# Designing a minibinder against the Laminin G-like domain of contactin-associated protein-like 5

The target is a Laminin G-like domain of dog contactin-associated protein-like 5, possibly only one domain of the full protein: AVFEAGTSVTYMFQEPYPVTKNISLSSSAIYADAAPSKENIAFSFVTAQAPSLLLYINSSQDYLAVLLCKNGSLQVRYQLSKEETQVFNIDAENFANRRMHHLKINREGRELAIQVDHQLRLSYNFSSEVEFRAIRSLTLGKVREHLGLDSEIAKANTLGFVGCLSSVQYNQVAPLKAALRHATIAPVTVQGTLMESSC

The starting design is an 81-residue minibinder: SEDMTEEERRKYVYDRAMEYIEFVKEHYLAGDFKNFEAAEYVFEQLLPTLLWNAVPVEKSDEYDREMFELFDKEMEEVRNQ

A model of the two together, with the target as the first chain:
Amino acid sequence: AVFEAGTSVTYMFQEPYPVTKNISLSSSAIYADAAPSKENIAFSFVTAQAPSLLLYINSSQDYLAVLLCKNGSLQVRYQLSKEETQVFNIDAENFANRRMHHLKINREGRELAIQVDHQLRLSYNFSSEVEFRAIRSLTLGKVREHLGLDSEIAKANTLGFVGCLSSVQYNQVAPLKAALRHATIAPVTVQGTLMESSC
Amino acid sequence: SEDMTEEERRKYVYDRAMEYIEFVKEHYLAGDFKNFEAAEYVFEQLLPTLLWNAVPVEKSDEYDREMFELFDKEMEEVRNQ
Repeated sequence: AVFEAGTSVTYMFQEPYPVTKNISLSSSAIYADAAPSKENIAFSFVTAQAPSLLLYINSSQDYLAVLLCKNGSLQVRYQLSKEETQVFNIDAENFANRRMHHLKINREGRELAIQVDHQLRLSYNFSSEVEFRAIRSLTLGKVREHLGLDSEIAKANTLGFVGCLSSVQYNQVAPLKAALRHATIAPVTVQGTLMESSC
Repeated sequence: SEDMTEEERRKYVYDRAMEYIEFVKEHYLAGDFKNFEAAEYVFEQLLPTLLWNAVPVEKSDEYDREMFELFDKEMEEVRNQ
């Protein structure tokens, strides 16, 4: 999907959405889990803009952010459980180089794995096992309704994301597909212009 | 599992996707979904875990498109009920 400056896609992690007559089919296995024990994040992106915000997950006082710094390096930021913000930098290249890049991030317990394209696979450990407490939203593009962003996120959020995002996944959530194909039933809001594209 | 051949990967994904499609079809026929769009959305929420486990990110769009084509084909017979 193609993002212009100011475009946002926001997926809201609310009470289970009633998509069936039987509440039992609305189990946590089918709905997005608002308190997940892990994060499986994947997407592809093409951009020429740095700094830029690739993905932002908001919980109460916690967040997970994926961004490009001014020099085009990739940064993953975890603010969990009132701990000091954990910041992971990948300086292998300028990722704002108009080439498609593929990102996978997995955290389970204390272990964090980040894969960028095929060649870069990095592993990290948190000092303790932590989990999100009630995830509120996932935002692609520009974060519009959030005051008090950390300074590095606020810098990346000046224009948000401008370029093309595809195959965005957070656990069982595909927010771009929800926005483009299921906007009438999915808990997703689009502001600005979003254009479907394979990139 | 990460070292599957492309042929093995396609079979694995198809077999697991068919399990999900049969699950959705069973519940659609039982009247458990508000409409067909709701059934389609549930299938969309089942796919990401399968693709995460079996498919490189750069092939994710191709597999996703193919699995939705399969879903549409398999659901065609029941859609008008």

Nothing here is measured: the structures are computed, and every change in binding reflects how a structure prediction model scores the interface of that variant.

## The middle of helix 2

The first design makes the edit P48N/W52F, and it is predicted to bind far better than the starting design, so it becomes the baseline. In the starting design, Pro48 makes a backbone hydrogen bond to target Gln169 and packs on Gln169 and Gln172. Asn48 keeps the backbone bond, and its side chain adds hydrogen bonds to the backbone of target Gln172 and to Lys177. Phe52 stays against target Asn40, Ile41, Ala42 and Lys104, much as Trp52 does. The polar side chain at 48 may well help, because proline's has nothing to hydrogen bond with, but the two edits are not separated.

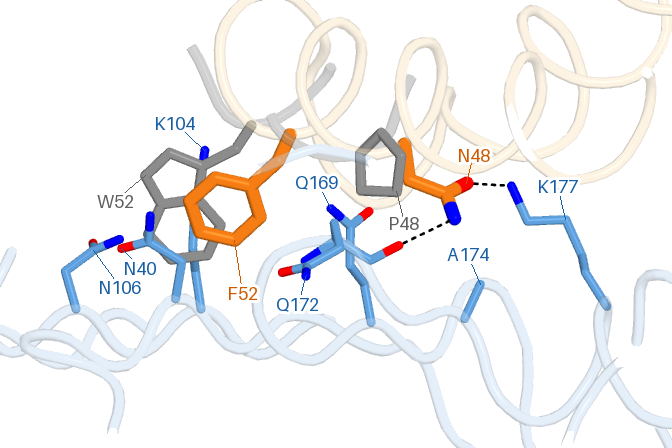
Close-up of W52F and P48N, with the old side chains in gray, the new ones in orange and target residues including Asn40, Lys104, Gln169, Gln172 and Lys177 in blue. The close-ups each come from a single predicted structure, whose polar contacts are dashed; some don't hold up in repeat predictions, and the text doesn't count them.

## The loop and the start of helix 2

D32Y/E37D/E40N comes next, and it underperforms the baseline in silico, so none of its edits is kept. Asp32, in the loop between helices 1 and 2, pairs backbone to backbone with target Lys21 and packs on Ile23. Tyr32 loses both contacts and only grazes Val19. Neighboring Lys34 also loses its backbone pairing with Val19. Residue 37 stays at the edge of the interface, while Asn40 settles against target His182. The bulk of tyrosine may disturb the loop, though the other two edits could contribute.

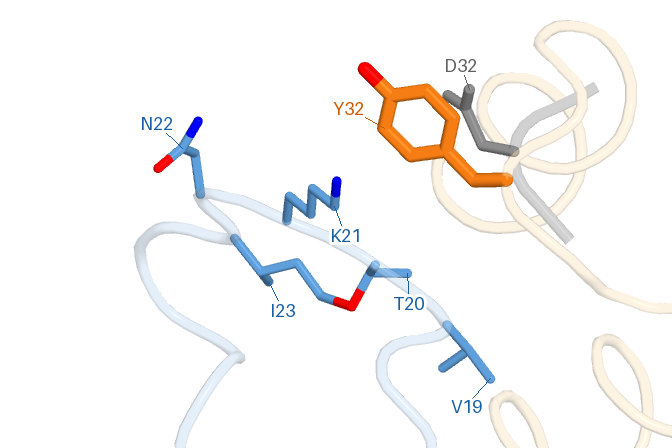
Close-up of D32Y beside target residues Val19, Thr20, Lys21, Asn22 and Ile23.

## Helix 2 against the target's tyrosines

The edit Y41R/Q45Y/V57L is expected to give a weaker binder than the baseline, which stays in place. Tyr41 hydrogen bonds to target Tyr11 and packs on Tyr17, His182, Ile185 and Ala186. Arg41 keeps the bond but touches only His182 and Ile185. Tyr45 gives up Gln172 for a hydrogen bond to Tyr11 and packing on Ile30, and Leu57 shifts from target Lys104 toward Ala42 and Ser167. A charged arginine probably suits this partly greasy surface less well than an aromatic ring, but the loss cannot be assigned to one edit.

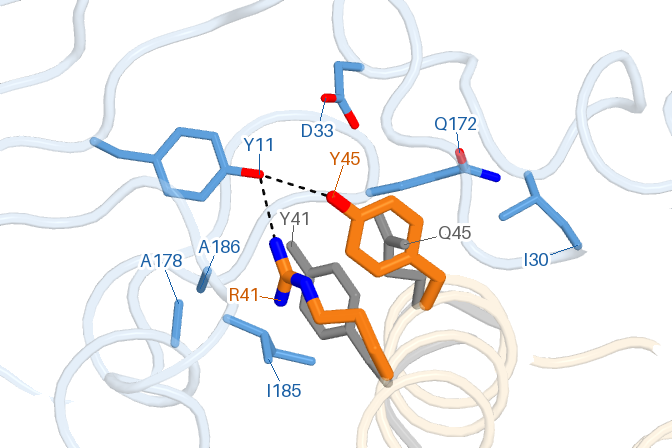
Close-up of Y41R and Q45Y with target residues including Tyr11, Ile30, Gln172, Ile185 and Ala186.

Q45E, a single edit, ranks higher than the baseline and is carried forward. Gln45 only packs on target Gln172. Glu45 keeps that contact and adds hydrogen bonds to target Tyr11 and Tyr31. A likely reason is that a negatively charged carboxylate is a stronger partner for tyrosine hydroxyls than a neutral amide. The predicted gain comes even though Phe52 loses its backbone hydrogen bond to Lys104 in this model.

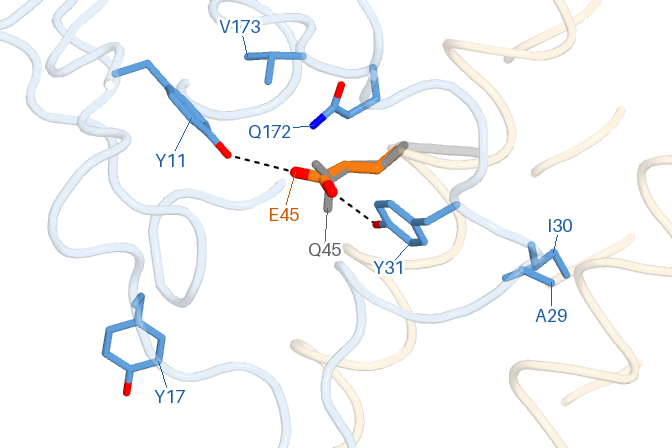
Close-up of Q45E with target residues including Tyr11, Tyr17, Ile30, Tyr31 and Gln172.

## The start of helix 3

With A17S/L50A/S60F, the design outperforms the baseline in silico, and all three edits are carried forward. Residues 17 and 50 have no steady contact with the target before or after. Ser60, near the start of helix 3, has none either, but Phe60 packs on target Ala42, Ser167 and Gln169. Burying a large aromatic ring there is a plausible source of the gain. The contacts do not show what the edits at 17 and 50 contribute.

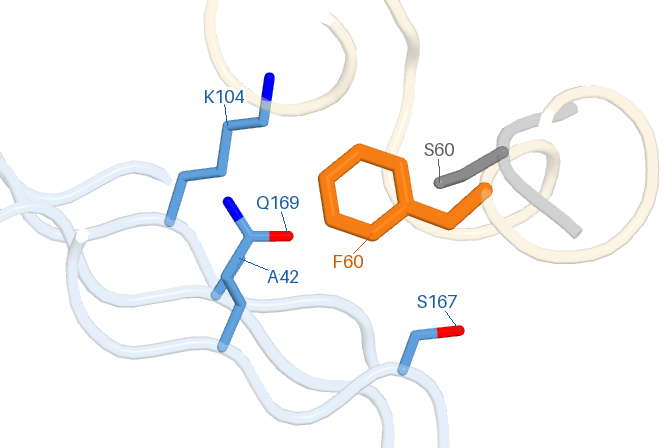
Close-up of S60F with target residues Ala42, Lys104, Ser167 and Gln169.

## Position 45 and its neighbor

E45D/L51V is predicted to bind far worse than the baseline, so Glu45 and Leu51 stay. In the baseline, Glu45 hydrogen bonds to target Tyr11, Tyr17 and Tyr31 and packs on Tyr17 and Gln172. Asp45 keeps only its contacts with Tyr17. Residue 51 sits at the margin, where leucine grazes target Lys177 and valine does not reach it. Aspartate carries the same charge on a shorter side chain, so lost reach is the likely problem, although the share due to L51V is unknown.

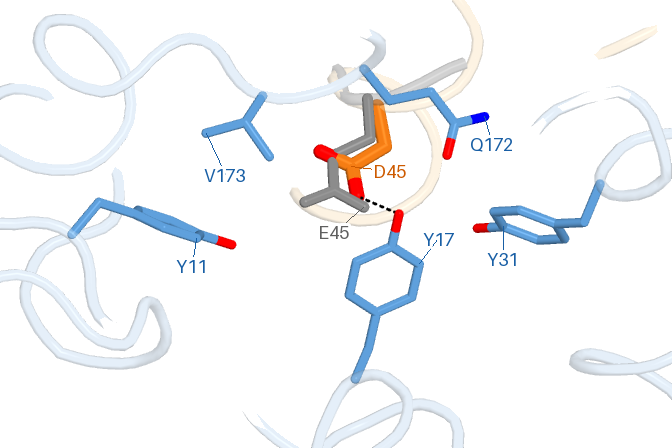
Close-up of E45D with target residues Tyr11, Tyr17, Tyr31, Gln172 and Val173.

## The basic patch at Lys177 and Arg181

E44T/D64Q/F68D brings a large predicted loss, and the baseline does not change. Glu44 on helix 2 forms a salt bridge with target Arg181, and Asp64 on helix 3 bridges both Lys177 and Arg181. Thr44 and Gln64 merely pack on Lys177. Asp68 gains a salt bridge with Lys177, where Phe68 only brushes Arg181. Removing negative charge from in front of two basic residues is a reasonable explanation, but the three edits cannot be told apart.

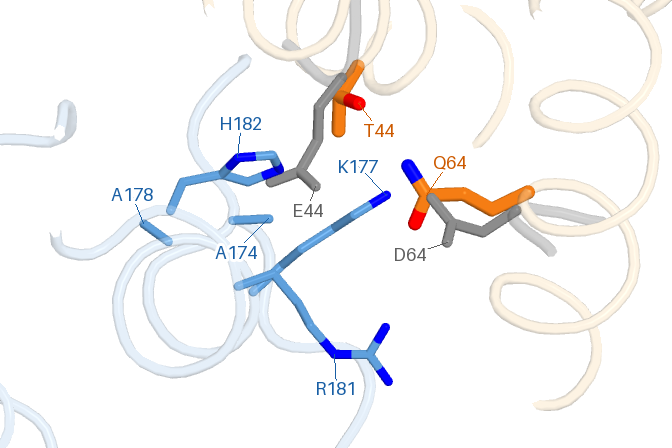
Close-up of E44T and D64Q with target residues Ala174, Lys177, Ala178, Arg181 and His182.

For E2R/E37L/N48M, the prediction is a weaker binder than the baseline, and the edits are dropped. Glu2, at the binder's start, hydrogen bonds to target Gln115 and forms a salt bridge with Arg121, whereas Arg2 holds no steady contact. Leu37 gains packing on His182 and Ile185. Met48 keeps the backbone bond to Gln169 and packs on Ala174 as well, but loses the side-chain hydrogen bonds to Lys177 and the backbone of Gln172. Repulsion between Arg2 and target Arg121 may add to the loss, which again has no single owner.

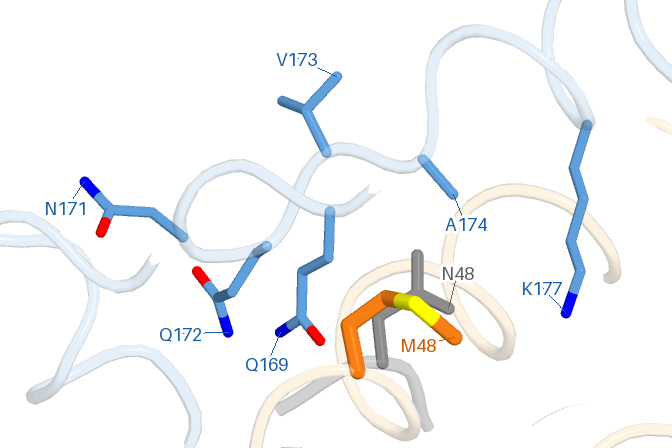
Close-up of N48M with target residues including Gln169, Gln172, Ala174 and Lys177.

F33Q/E44W/V57Q ranks far lower than the baseline, which is retained. Here the model cannot place the variant reliably, so only the contacts at stake can be described. Phe33 packs on target Thr20 and Leu25, Val57 on Phe43 and Lys104, and Glu44 on Lys177 and His182 alongside its salt bridge with Arg181. The edits swap two hydrophobic side chains for polar ones and an acid for a bulky neutral ring, a combination that probably suits these surfaces poorly.

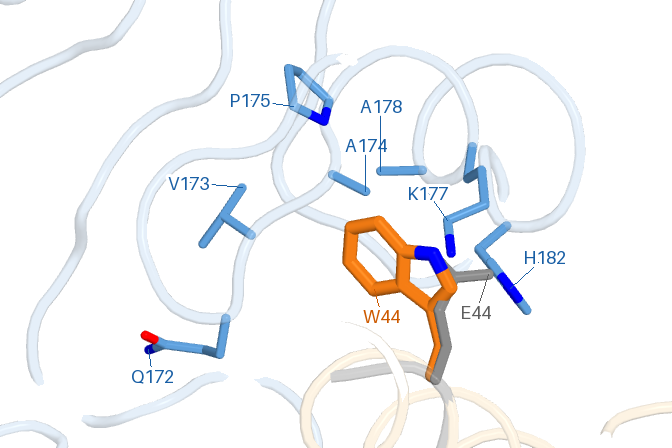
Close-up of E44W, laid onto the earlier design's pose, with target residues including Gln172, Ala174, Lys177, Ala178 and His182.

The design with E2S/E44A is expected to bind about as well as the baseline, so it does not replace it. Ser2 still hydrogen bonds to target Arg121, though the salt bridge and the bond to Gln115 are gone. Ala44 keeps only the packing on His182, losing Lys177 and the salt bridge with Arg181. Asp64, still in place, now packs on Lys177 too, and its negative charge may cover for the missing one at 44.

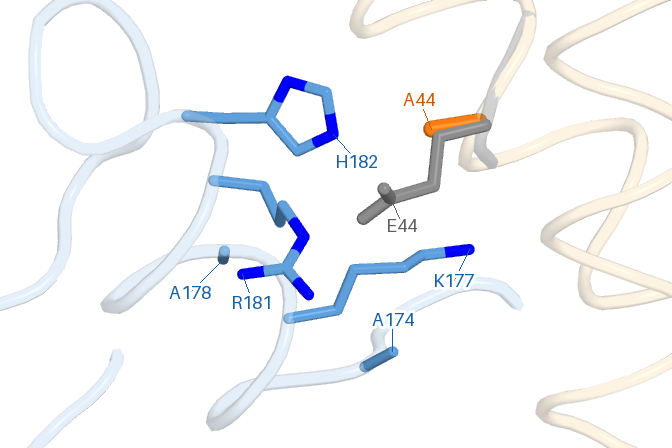
Close-up of E44A with target residues Ala174, Lys177, Ala178, Arg181 and His182.

## Along helix 3

R79K leaves predicted binding essentially level with the baseline, and Arg79 is kept. This position near the binder's end has no steady target contact with either residue. Both side chains are positively charged, so little change is unsurprising. The only difference in contacts is remote: Glu45 no longer packs on target Tyr17.

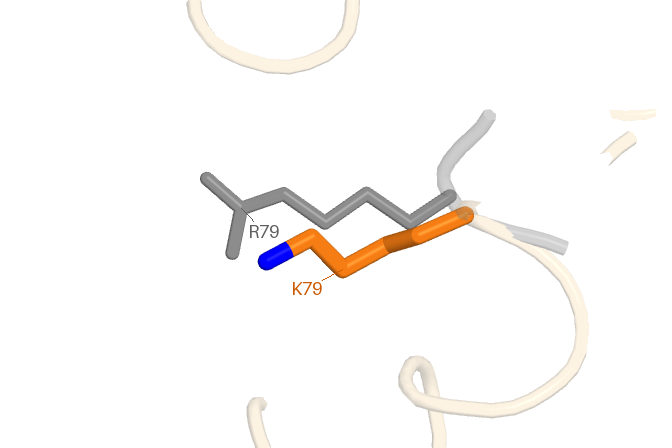
Close-up of R79K, with no target residue close enough to be drawn.

D64L, also made alone, is predicted to bind worse than the baseline, and Asp64 remains. Leu64 still packs on target Lys177 but cannot form the salt bridges that Asp64 makes with Lys177 and Arg181. Glu44 loses its own contacts with those two residues as well. Asp61 picks up a salt bridge with Lys177 and Glu37 a hydrogen bond to His182, without making up the difference. The likely cause is a neutral, greasy side chain where the target presents positive charge.

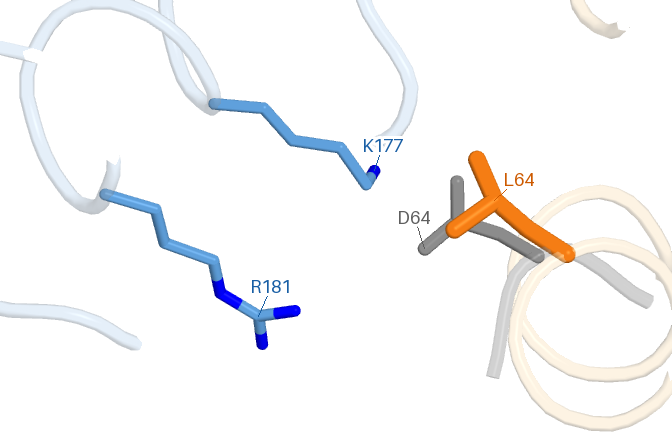
Close-up of D64L with target residues Lys177 and Arg181.

## Helix 2 across the strands

E19K/Y41Q/F52V is expected to be a much weaker binder than the baseline, and all three original residues stay. Residue 19 only skims target Ile30 in either form. Tyr41 hydrogen bonds to Tyr11 and packs on Ala178, His182, Ile185 and Ala186, while Gln41 makes only glancing contacts. Phe52 packs on Asn40, Ile41, Ala42 and Lys104. Val52 keeps its backbone hydrogen bond to Lys104 but packs only on Asn40 and Gln169. Losing two aromatic rings probably explains much of the drop, in proportions that remain unknown.

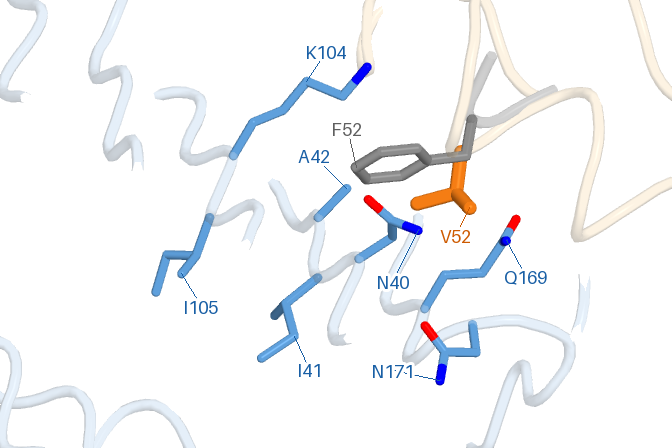
Close-up of F52V with target residues including Asn40, Ile41, Ala42, Lys104 and Gln169.

## Helix 1 and the loop

F23T/F33Y also ranks far below the baseline, and neither edit is adopted. Phe23 on helix 1 packs on target Leu25, Ser28 and Ile30, but Thr23 reaches only Leu25. In the loop, Tyr33 keeps Thr20 and exchanges Leu25 for Ile23. Elsewhere, Tyr41 and Glu45 both lose their hydrogen bonds to Tyr11. Threonine is smaller and less hydrophobic than phenylalanine, which may account for part of the loss, but F33Y is not tested separately.

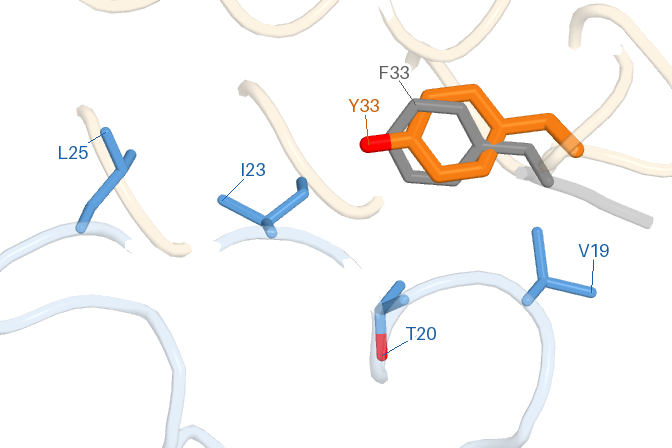
Close-up of F33Y with target residues Val19, Thr20, Ile23 and Leu25.

E26K makes no clear difference to predicted binding, and the baseline stands. Residue 26, on helix 1, has no steady target contact as glutamate or lysine. The edit reverses a charge, but apparently too far from the target to matter much. As with R79K, the one change is that Glu45 stops packing on target Tyr17.

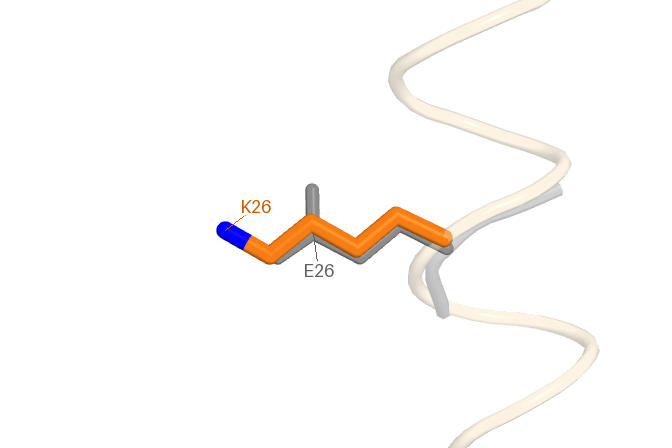
Close-up of E26K, with no target residue close enough to be drawn.

## Position 64 and the loop again

D64P gives a predicted loss against the baseline, so Asp64 is retained. Pro64 barely meets target Lys177 and forms neither salt bridge. Glu44 also loses its bridge to Arg181, and Tyr41 its hydrogen bond to Tyr11. As with leucine, the missing negative charge is the simplest explanation.

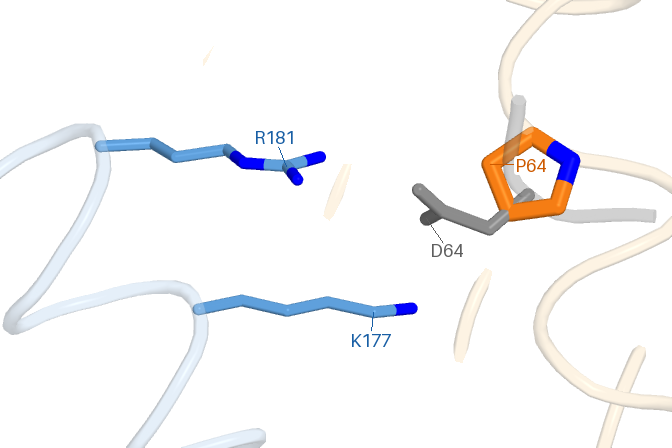
Close-up of D64P with target residues Lys177 and Arg181.

D32S is predicted to bind about as well as the baseline, which is left unchanged. Ser32 preserves the backbone-to-backbone hydrogen bond with target Lys21. That pairing does not depend on the aspartate side chain, so a small polar replacement is probably tolerated.

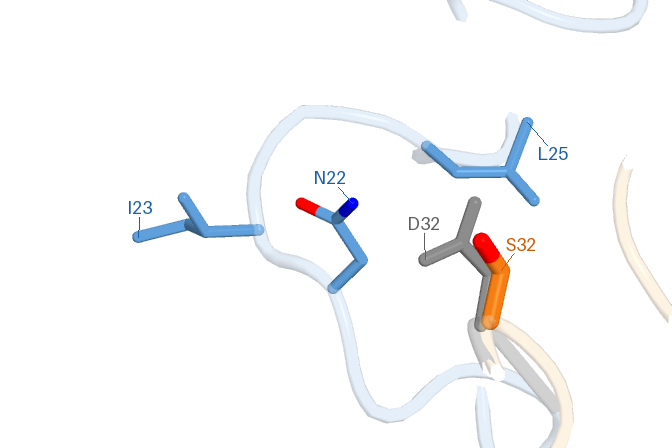
Close-up of D32S with target residues Asn22, Ile23 and Leu25.

## The finished complex

The overall best is the baseline carrying P48N, W52F, Q45E, A17S, L50A and S60F, and it is predicted to bind far better than the starting design: SEDMTEEERRKYVYDRSMEYIEFVKEHYLAGDFKNFEAAEYVFEELLNTALFNAVPVEKFDEYDREMFELFDKEMEEVRNQ

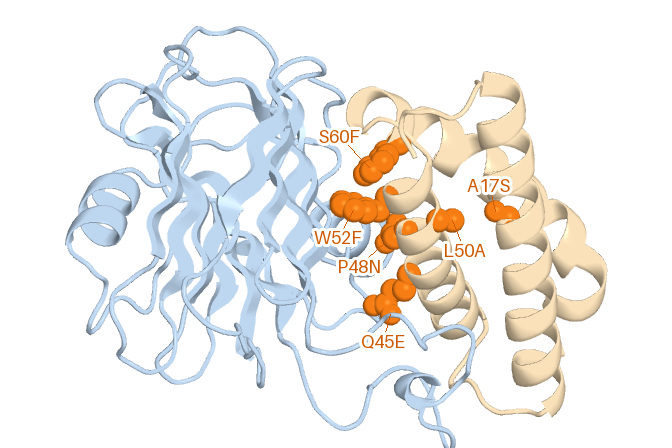
The whole final complex, with the target in pale blue, the binder in pale orange and the side chains that differ from the start as orange spheres.

## What this target wants from a binder

Helix 2 carries the center of the predicted interface. The clearest lesson there is position 45, where glutamate beats glutamine on its own by reaching target tyrosines 11 and 31. Tyrosine and the shorter aspartate appear only in weaker combinations. Positions 41 and 52 seem to want aromatic rings: arginine or glutamine at 41 and valine at 52 all occur in losing designs, though always with other edits. Asparagine at 48 looks useful for its hydrogen bonds to Lys177 and the backbone of Gln172, with the same caution.

On helix 3, the predictions favor an acid at 64, facing Lys177 and Arg181. Leucine and proline each cost binding there as single edits. The acid at 44 looks less critical, since alanine is tolerated alongside E2S, but threonine and tryptophan both appear in much weaker combinations. Phenylalanine at 60 and valine at 57 offer hydrophobic contact near Ala42 and Phe43, and neither is tested alone.

Around helix 1 and the loop, Phe23 and Phe33 cover target Leu25 and its neighbors, and the predictions advise against making them smaller or more polar. Position 32 accepts serine as long as its backbone pairing with Lys21 survives, while bulky tyrosine is a risk. What to avoid, then, is neutralizing the acid at 64, shortening the one at 45, or trimming the aromatic residues. Positions 26 and 79, away from the target, leave room for changes made for other reasons.